# Reading the interface of a minibinder for a bacterial EthD protein

The starting design is a 67-residue minibinder that the model cannot place with confidence on its target, a bacterial EthD domain-containing protein. All the structures and binding outcomes here are computed, and none has been measured.

Target sequence: MIKTIGLLTRKDDWTHEQFMKHWVEVHAPLAHAVPGLRRYVQNHIKGERTRADIPATEVAIDGIAELWFDDQAALEAAAQTPEMKALHADGAKFIGRIRSYVIDEKTVIG

Starting binder: QETRYTLVIDPAPSGASVTFDDLTEAEVRSVIRRLMRRLGGERRYRARMLRSLEENGAPQFEDVVED

Every edit is made to the binder, on the current lead, meaning the best design so far.

## The binder's strands and helix

The first design changes leucine 7 to glutamine in strand 1 and leucine 39 to phenylalanine in the helix. Neither leucine has a known partner. Predicted binding trails that of the starting design, and with the pose still uncertain, contacts cannot say why.

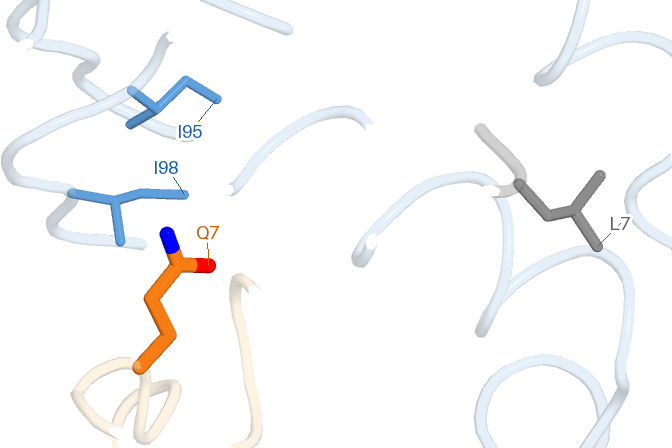
Leucine 7 to glutamine near target Ile95 and Ile98, with the old binder overlaid on the new pose, the old side chain gray, the new one orange and target residues blue. Dashes in these pictures mark polar contacts in a single prediction; a bond that most other predictions lack is treated as absent in the text.

Consider alanine 16 to arginine, at a strand 2 position that also lacks a known partner. This tends to worsen modelled binding. No reliable pose emerges, and the starting design remains the current lead.

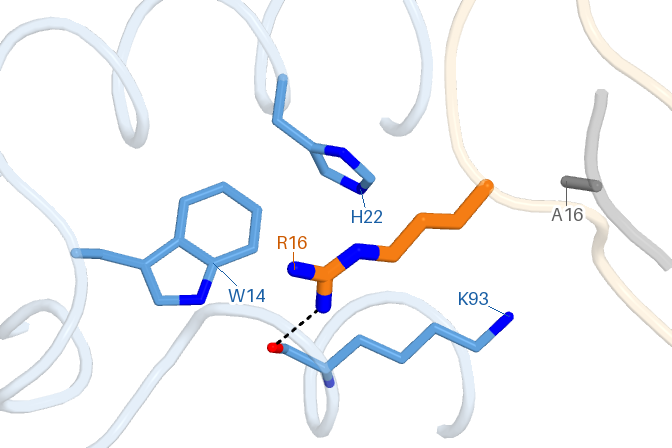
Alanine 16 to arginine near target Trp14, His22 and Lys93, with the old binder overlaid on the new pose.

Next, alanine 16 to arginine is paired with leucine 23 to phenylalanine, another strand 2 site with no assigned contacts. Predicted affinity rises, and both edits are carried forward. The binder now has a defined pose, with Phe23 against target Lys85 and Ala86 and Arg16 making no lasting contact. Since the arginine alone did not help, the ring is the likely cause, covering the alanine and the hydrocarbon stem of the lysine.

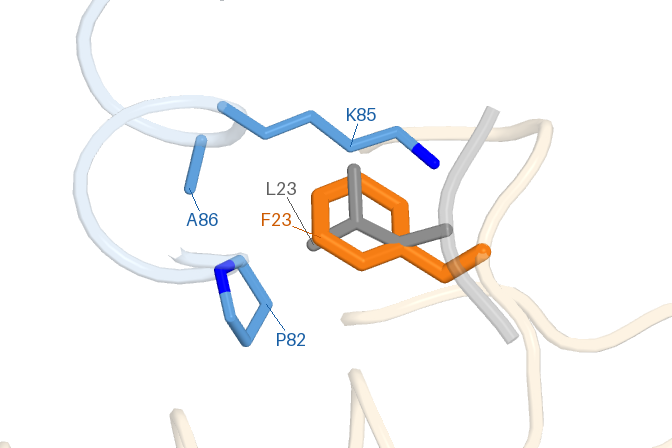
Leucine 23 to phenylalanine, with target Pro82, Lys85 and Ala86.

Tyrosine 45 to phenylalanine alters a strand 3 ring resting on target Pro29. Computed binding falls short of the current lead's. The new ring still meets Pro29, so the contacts do not explain the cost of dropping the hydroxyl.

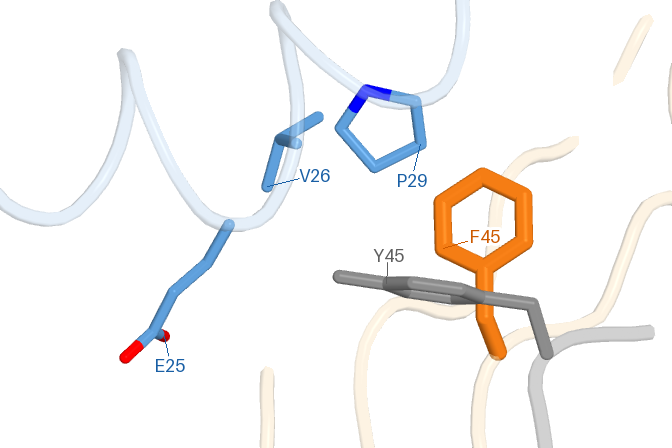
Tyrosine 45 to phenylalanine near target Glu25, Val26 and Pro29, with the old binder overlaid on the new pose.

Take serine 14 to arginine with aspartate 22 to glutamate. The serine, in a loop, grazes target Glu25 and Val26, and the aspartate makes a backbone hydrogen bond to target Lys85. The pair tends to weaken predicted binding. Glu22 keeps that bond, but Arg14 finds no stable partner. The binder's Arg16 gains target Val26 while its Leu39 leaves target Pro29, so a small shift in seating may be responsible.

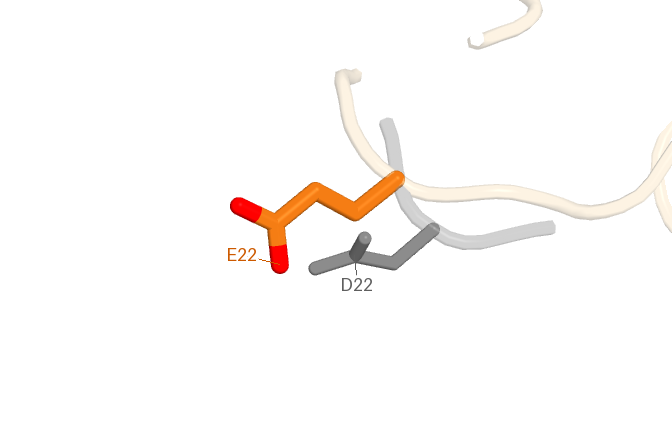
Aspartate 22 to glutamate, with no target residue near enough to draw.

## The surfaces around target Ala86 and Val26

Phenylalanine 20 to leucine replaces a strand 2 ring lying on target Ala89 and Asp90. Modelled affinity goes up, making this the current lead. Leu20 keeps those partners and adds target Ala86 and Lys93, suggesting that a smaller, branched side chain fits this helix face better. The gain comes even though the binder's Arg4 now sits near the like charge of target Lys85.

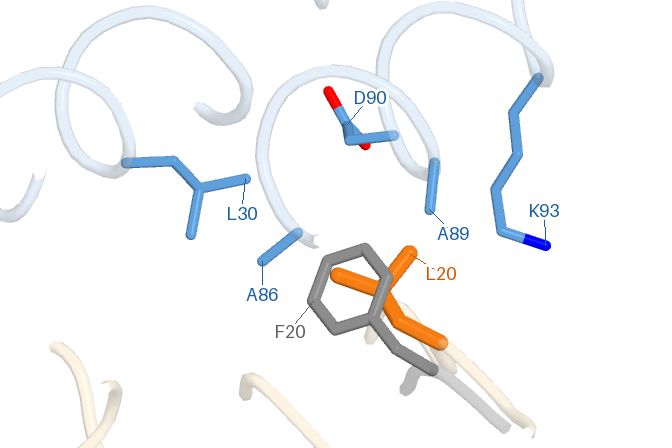
Phenylalanine 20 to leucine, with target Leu30, Ala86, Ala89, Asp90 and Lys93.

Phenylalanine 23 to glutamine and tyrosine 45 to valine remove the rings that cover target Lys85 and Ala86 and target Pro29, respectively. Predicted binding lags far behind the current lead's, and the model can no longer settle on a pose. Lost nonpolar packing is a plausible reason, though the edits cannot be separated.

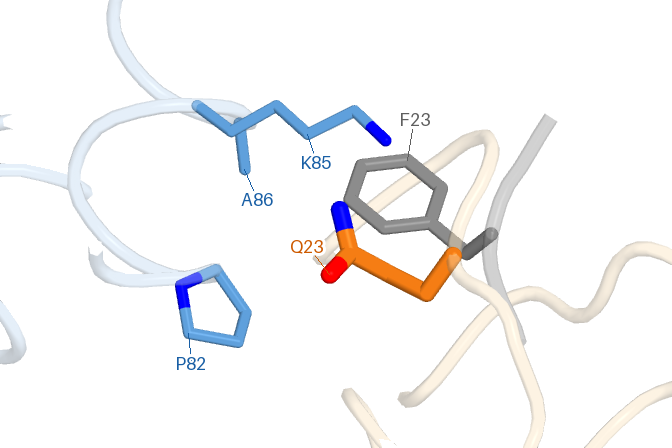
Phenylalanine 23 to glutamine, with target Pro82, Lys85 and Ala86.

Now consider proline 11 to phenylalanine with glutamate 66 to arginine. The proline, in strand 1, only brushes target Val26, and the glutamate sits in a loop without a partner. Together they tend to improve computed binding, and both are kept. Phe11 spreads over target Val26, Pro29 and Leu30, a greasy patch well suited to a ring, while Arg66 stays unengaged.

The neighbours adjust too. Binder Ser14 and Arg16 settle against target Glu25, and Arg16 hydrogen bonds to target His22. Binder Ile9, Leu20 and Val31 give up target Leu30, Lys93 and Ala86, respectively. Phe11 looks like the driver, but it is not tested alone.

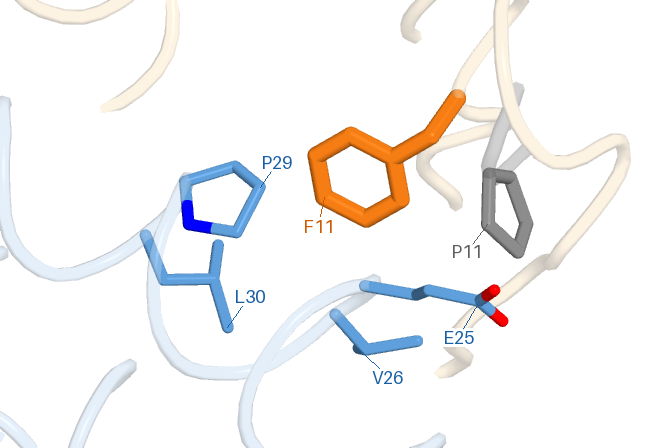
Proline 11 to phenylalanine, with target Glu25, Val26, Pro29 and Leu30.

Threonine 6 to serine and arginine 43 to valine affect strand residues with no consistent target contact. Predicted affinity rises, and this becomes the current lead. Neither new residue engages the target, and binder Val18 loses target Asp90, so the contacts offer no explanation.

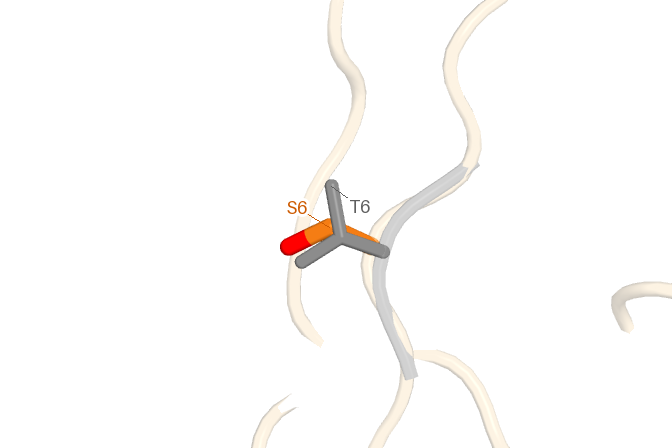
Threonine 6 to serine, with no target residue within drawing range.

The next design combines serine 14 to threonine, methionine 49 to leucine and leucine 50 to alanine. Only the serine touches the target, at Glu25. Modelled binding resembles that of the current lead, which stays. Thr14 holds the same contact and the two strand 3 sites remain uninvolved, so the interface seems to notice little.

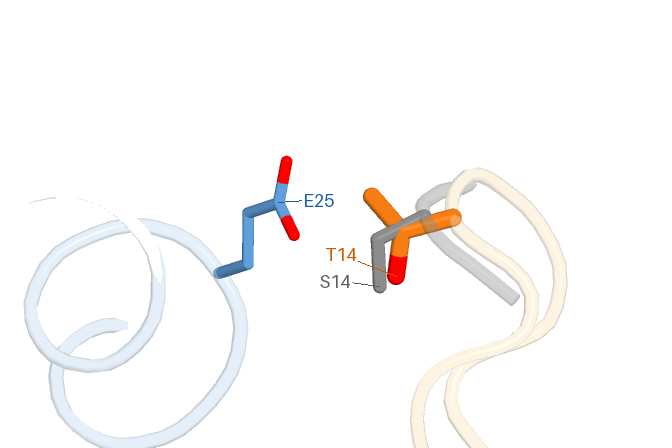
Serine 14 to threonine, with target Glu25.

## Strand 2 and the helix side by side

Take phenylalanine 23 to tryptophan with arginine 34 to aspartate. The phenylalanine covers target Lys85 and Ala86. The arginine, on the helix, hydrogen bonds to the backbone of target Ala33 and lies against Ala33, Pro35 and Glu83. This combination sharply worsens predicted binding. The binder adopts a different pose, with Trp23 on target Glu25 and Val26 and Asp34 in a salt bridge with target Lys93. A bulkier ring or a negative charge brought near target Glu83 could each disfavor the earlier pose.

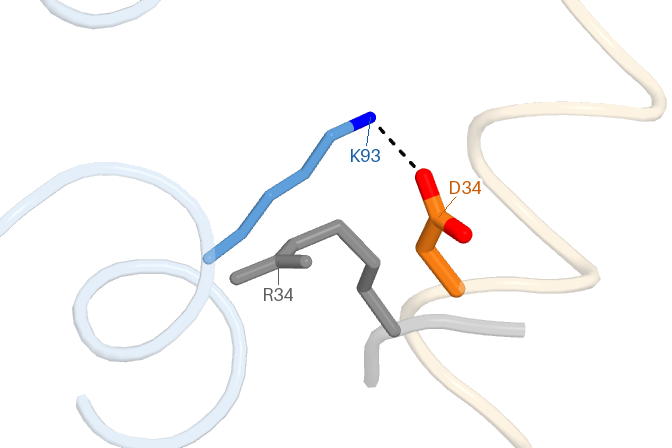
Arginine 34 to aspartate near target Lys93, with the old binder overlaid on the new pose.

Leucine 20 to phenylalanine restores the original ring where the leucine touches target Ala86, Ala89 and Asp90. Computed affinity falls. Phe20 keeps these partners and reaches target Leu30, but binder Arg16 draws away from target Lys21 and stops packing against Glu25. The ring may be too bulky for the rest of the strand to sit well, so an added contact need not be a gain.

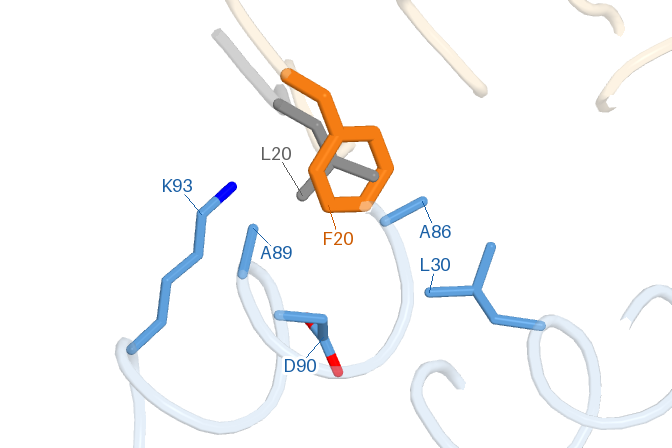
Leucine 20 to phenylalanine, with target Leu30, Ala86, Ala89, Asp90 and Lys93.

Phenylalanine 23 to leucine is another reversion, at the site over target Lys85 and Ala86. Predicted binding trails the current lead's. Leu23 has no stable hold on the target, binder Val18 and Leu20 lose target Lys93 and Ala89, and binder Arg4 moves off target Lys85. The ring apparently has the reach to help seat the whole strand.

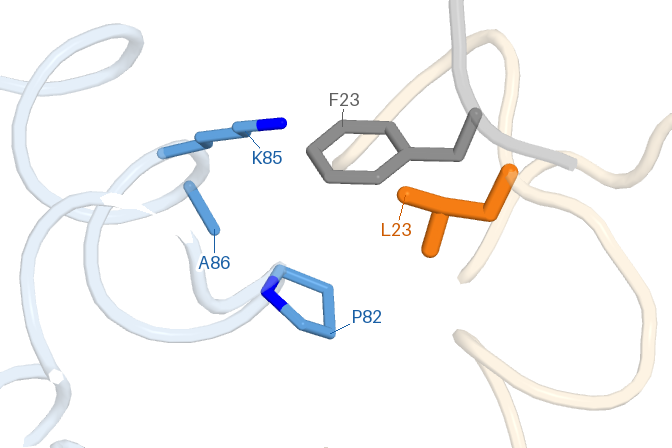
Phenylalanine 23 to leucine, with target Pro82, Lys85 and Ala86.

Consider leucine 20 to phenylalanine again, now with arginine 34 to phenylalanine. The leucine sits on target Ala86, Ala89 and Asp90, and the arginine on target Ala33, Pro35 and Glu83. Modelled binding worsens greatly, more than with Phe20 alone, which implicates position 34. Phe20 again reaches target Leu30. Phe34 keeps the arginine's packing partners but cannot donate a hydrogen bond to the Ala33 backbone, and it offers Glu83 no positive charge. Those polar features probably matter.

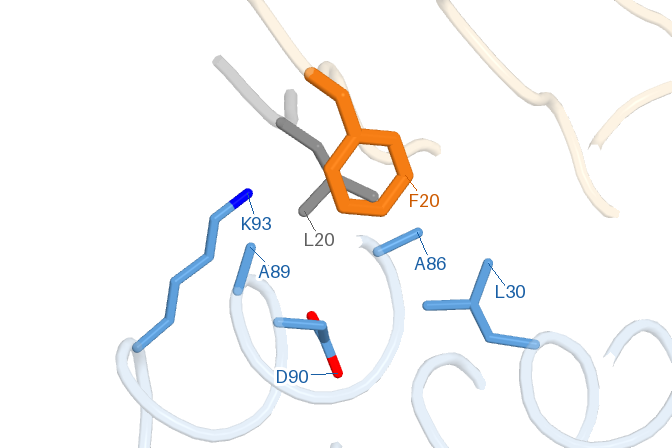
Leucine 20 to phenylalanine in the paired design, with target Leu30, Ala86, Ala89, Asp90 and Lys93.

## The rim and the residues around it

Glutamine 1 to serine changes the binder's unengaged first residue, and serine 14 to threonine revisits the contact with target Glu25. Predicted affinity stays about level, and neither edit is kept. Ser1 has no partner and Thr14 still meets Glu25, so either small hydroxyl side chain seems to serve at position 14.

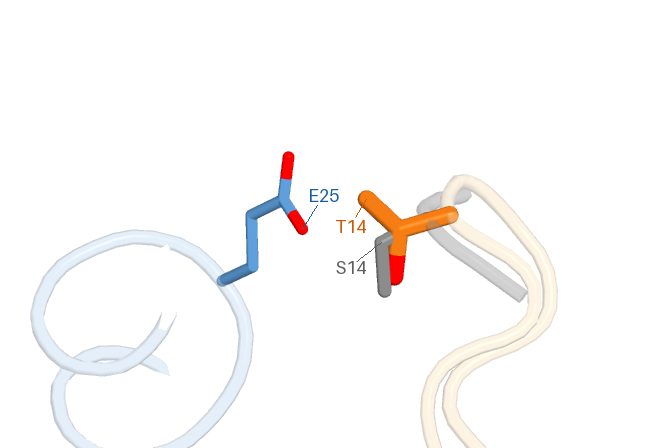
Serine 14 to threonine, beside target Glu25.

Arginine 51 to glycine and proline 59 to leucine fall in strands 3 and 4, where neither residue holds the target. Computed binding is much like that of the current lead, which stands. The replacements make no stable contacts either, which probably explains the indifference.

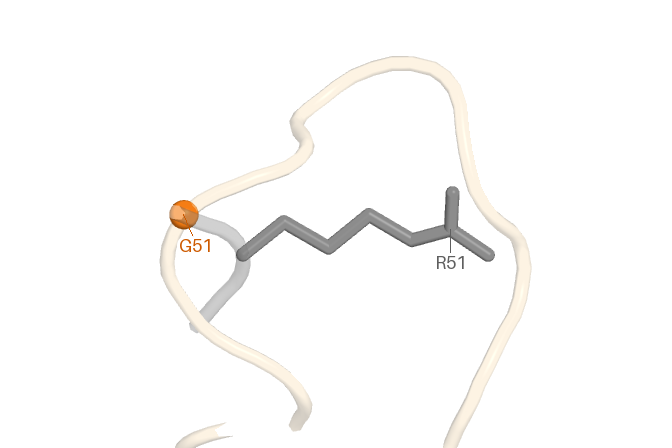
Arginine 51 to glycine, with no target residue close enough to show.

Take arginine 16 to lysine with leucine 35 to phenylalanine. Near target Lys21, the arginine hydrogen bonds to His22, forms a salt bridge with Glu25 and lies against Glu25 and Val26. The leucine, on the helix, touches target Leu30 and Ala33. The pair is predicted to bind much worse.

Lys16 rests on target Lys21 and Val26 without either polar bond, so matching the charge does not reproduce the contacts of arginine's broad guanidinium group. Phe35 shifts onto target Pro29 and Leu30, and binder Phe11 loses Leu30, which hints at crowding. Binder Arg34 trades its hydrogen bond for a salt bridge with target Glu83. Either edit could account for the drop.

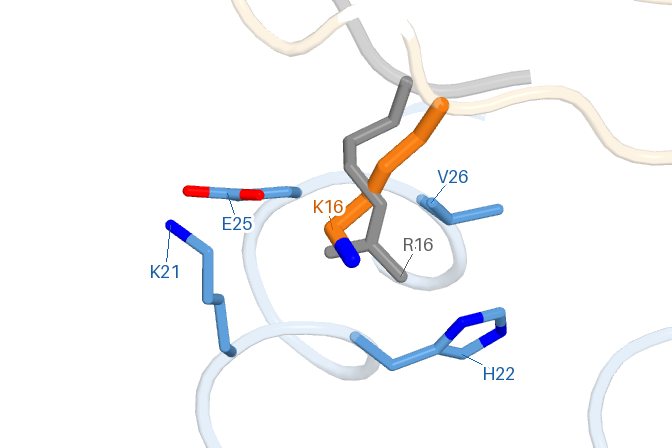
Arginine 16 to lysine, with target Lys21, His22, Glu25 and Val26.

Another design makes phenylalanine 23 to tryptophan, glutamate 27 to tyrosine and leucine 39 to methionine. On the target, the phenylalanine covers Lys85 and Ala86, the glutamate touches Pro82 and forms a salt bridge with Lys85, and the leucine meets Pro29 and His32. Modelled affinity falls steeply, and the pose becomes uncertain. Losing the salt bridge and crowding large rings around Lys85 may both contribute, though no edit is isolated.

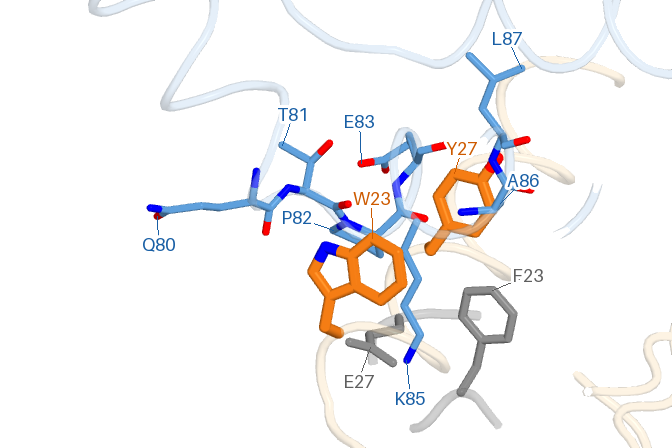
Glutamate 27 to tyrosine and phenylalanine 23 to tryptophan, overlaid on the earlier pose, with target Gln80, Thr81, Pro82, Glu83, Lys85, Ala86 and Leu87.

Serine 14 to threonine returns with tyrosine 45 to alanine and leucine 53 to aspartate. The serine lies against target Glu25. Neither strand 3 residue has a regular partner, Tyr45 having by now left target Pro29. Predicted binding surpasses the current lead's, and all three edits are kept. Thr14 retains Glu25, while Ala45 and Asp53 stay unengaged. Earlier designs carrying Thr14 made little difference, which points toward strand 3, but the contacts show no mechanism.

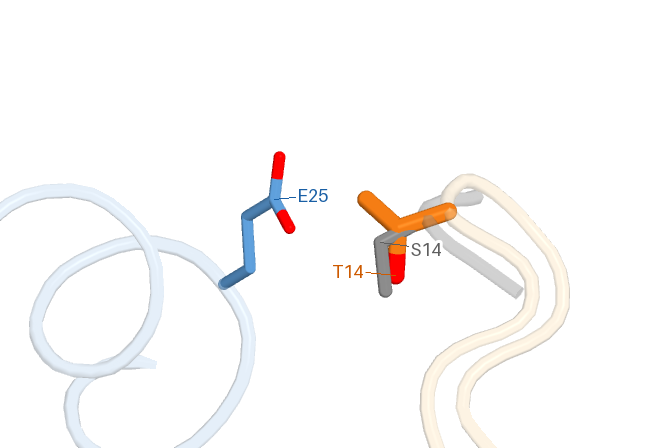
Serine 14 to threonine, next to target Glu25.

## What this target wants

That last design is the best overall, with a confidently modelled interface and far better predicted binding than the start.

Final binder: QETRYSLVIDFAPTGRSVTLDDFTEAEVRSVIRRLMRRLGGEVRARARMLRSDEENGAPQFEDVVRD

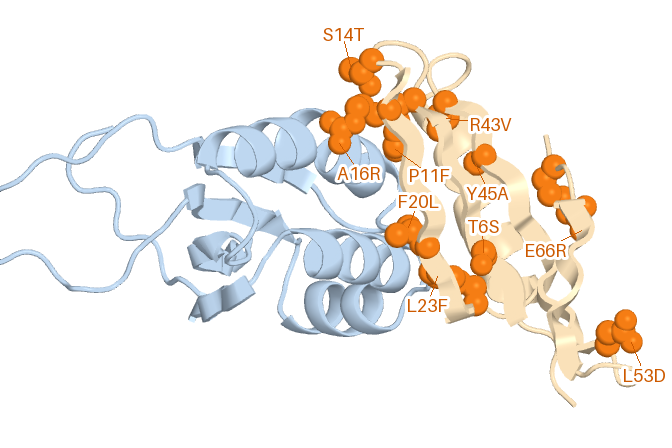
The final complex, with the target pale blue, the binder pale orange and side chains that differ from the start as orange spheres.

The predictions favor well-sized nonpolar side chains across two helical surfaces of the target. Phenylalanine at binder position 23 covers target Lys85 and Ala86, and leucine at 20 fits target Ala86, Ala89 and Asp90. Single edits support both choices. Less directly, the models favor phenylalanine at 11 over target Val26, Pro29 and Leu30, with binder Leu35 and Leu39 alongside.

Around that packing, they favor specific polar partners: arginine at 16 for target His22 and Glu25, arginine at 34 for the target's Ala33 backbone, and glutamate at 27 for target Lys85. The evidence for these comes from combined edits, and Arg16 forms its bonds only once the binder is suitably seated. Serine or threonine suits position 14. Binder Ser30 also hydrogen bonds to target Glu83, and binder Thr19 and Asp22 make backbone hydrogen bonds to target Lys93 and Lys85, though their importance is untested.

The predictions argue against a ring at 20, leucine at 23 and giving up the arginine at 34. Designs with glutamine or tryptophan at 23, or with lysine at 16 plus phenylalanine at 35, also fare badly in the models, although the blame there cannot be pinned on one edit.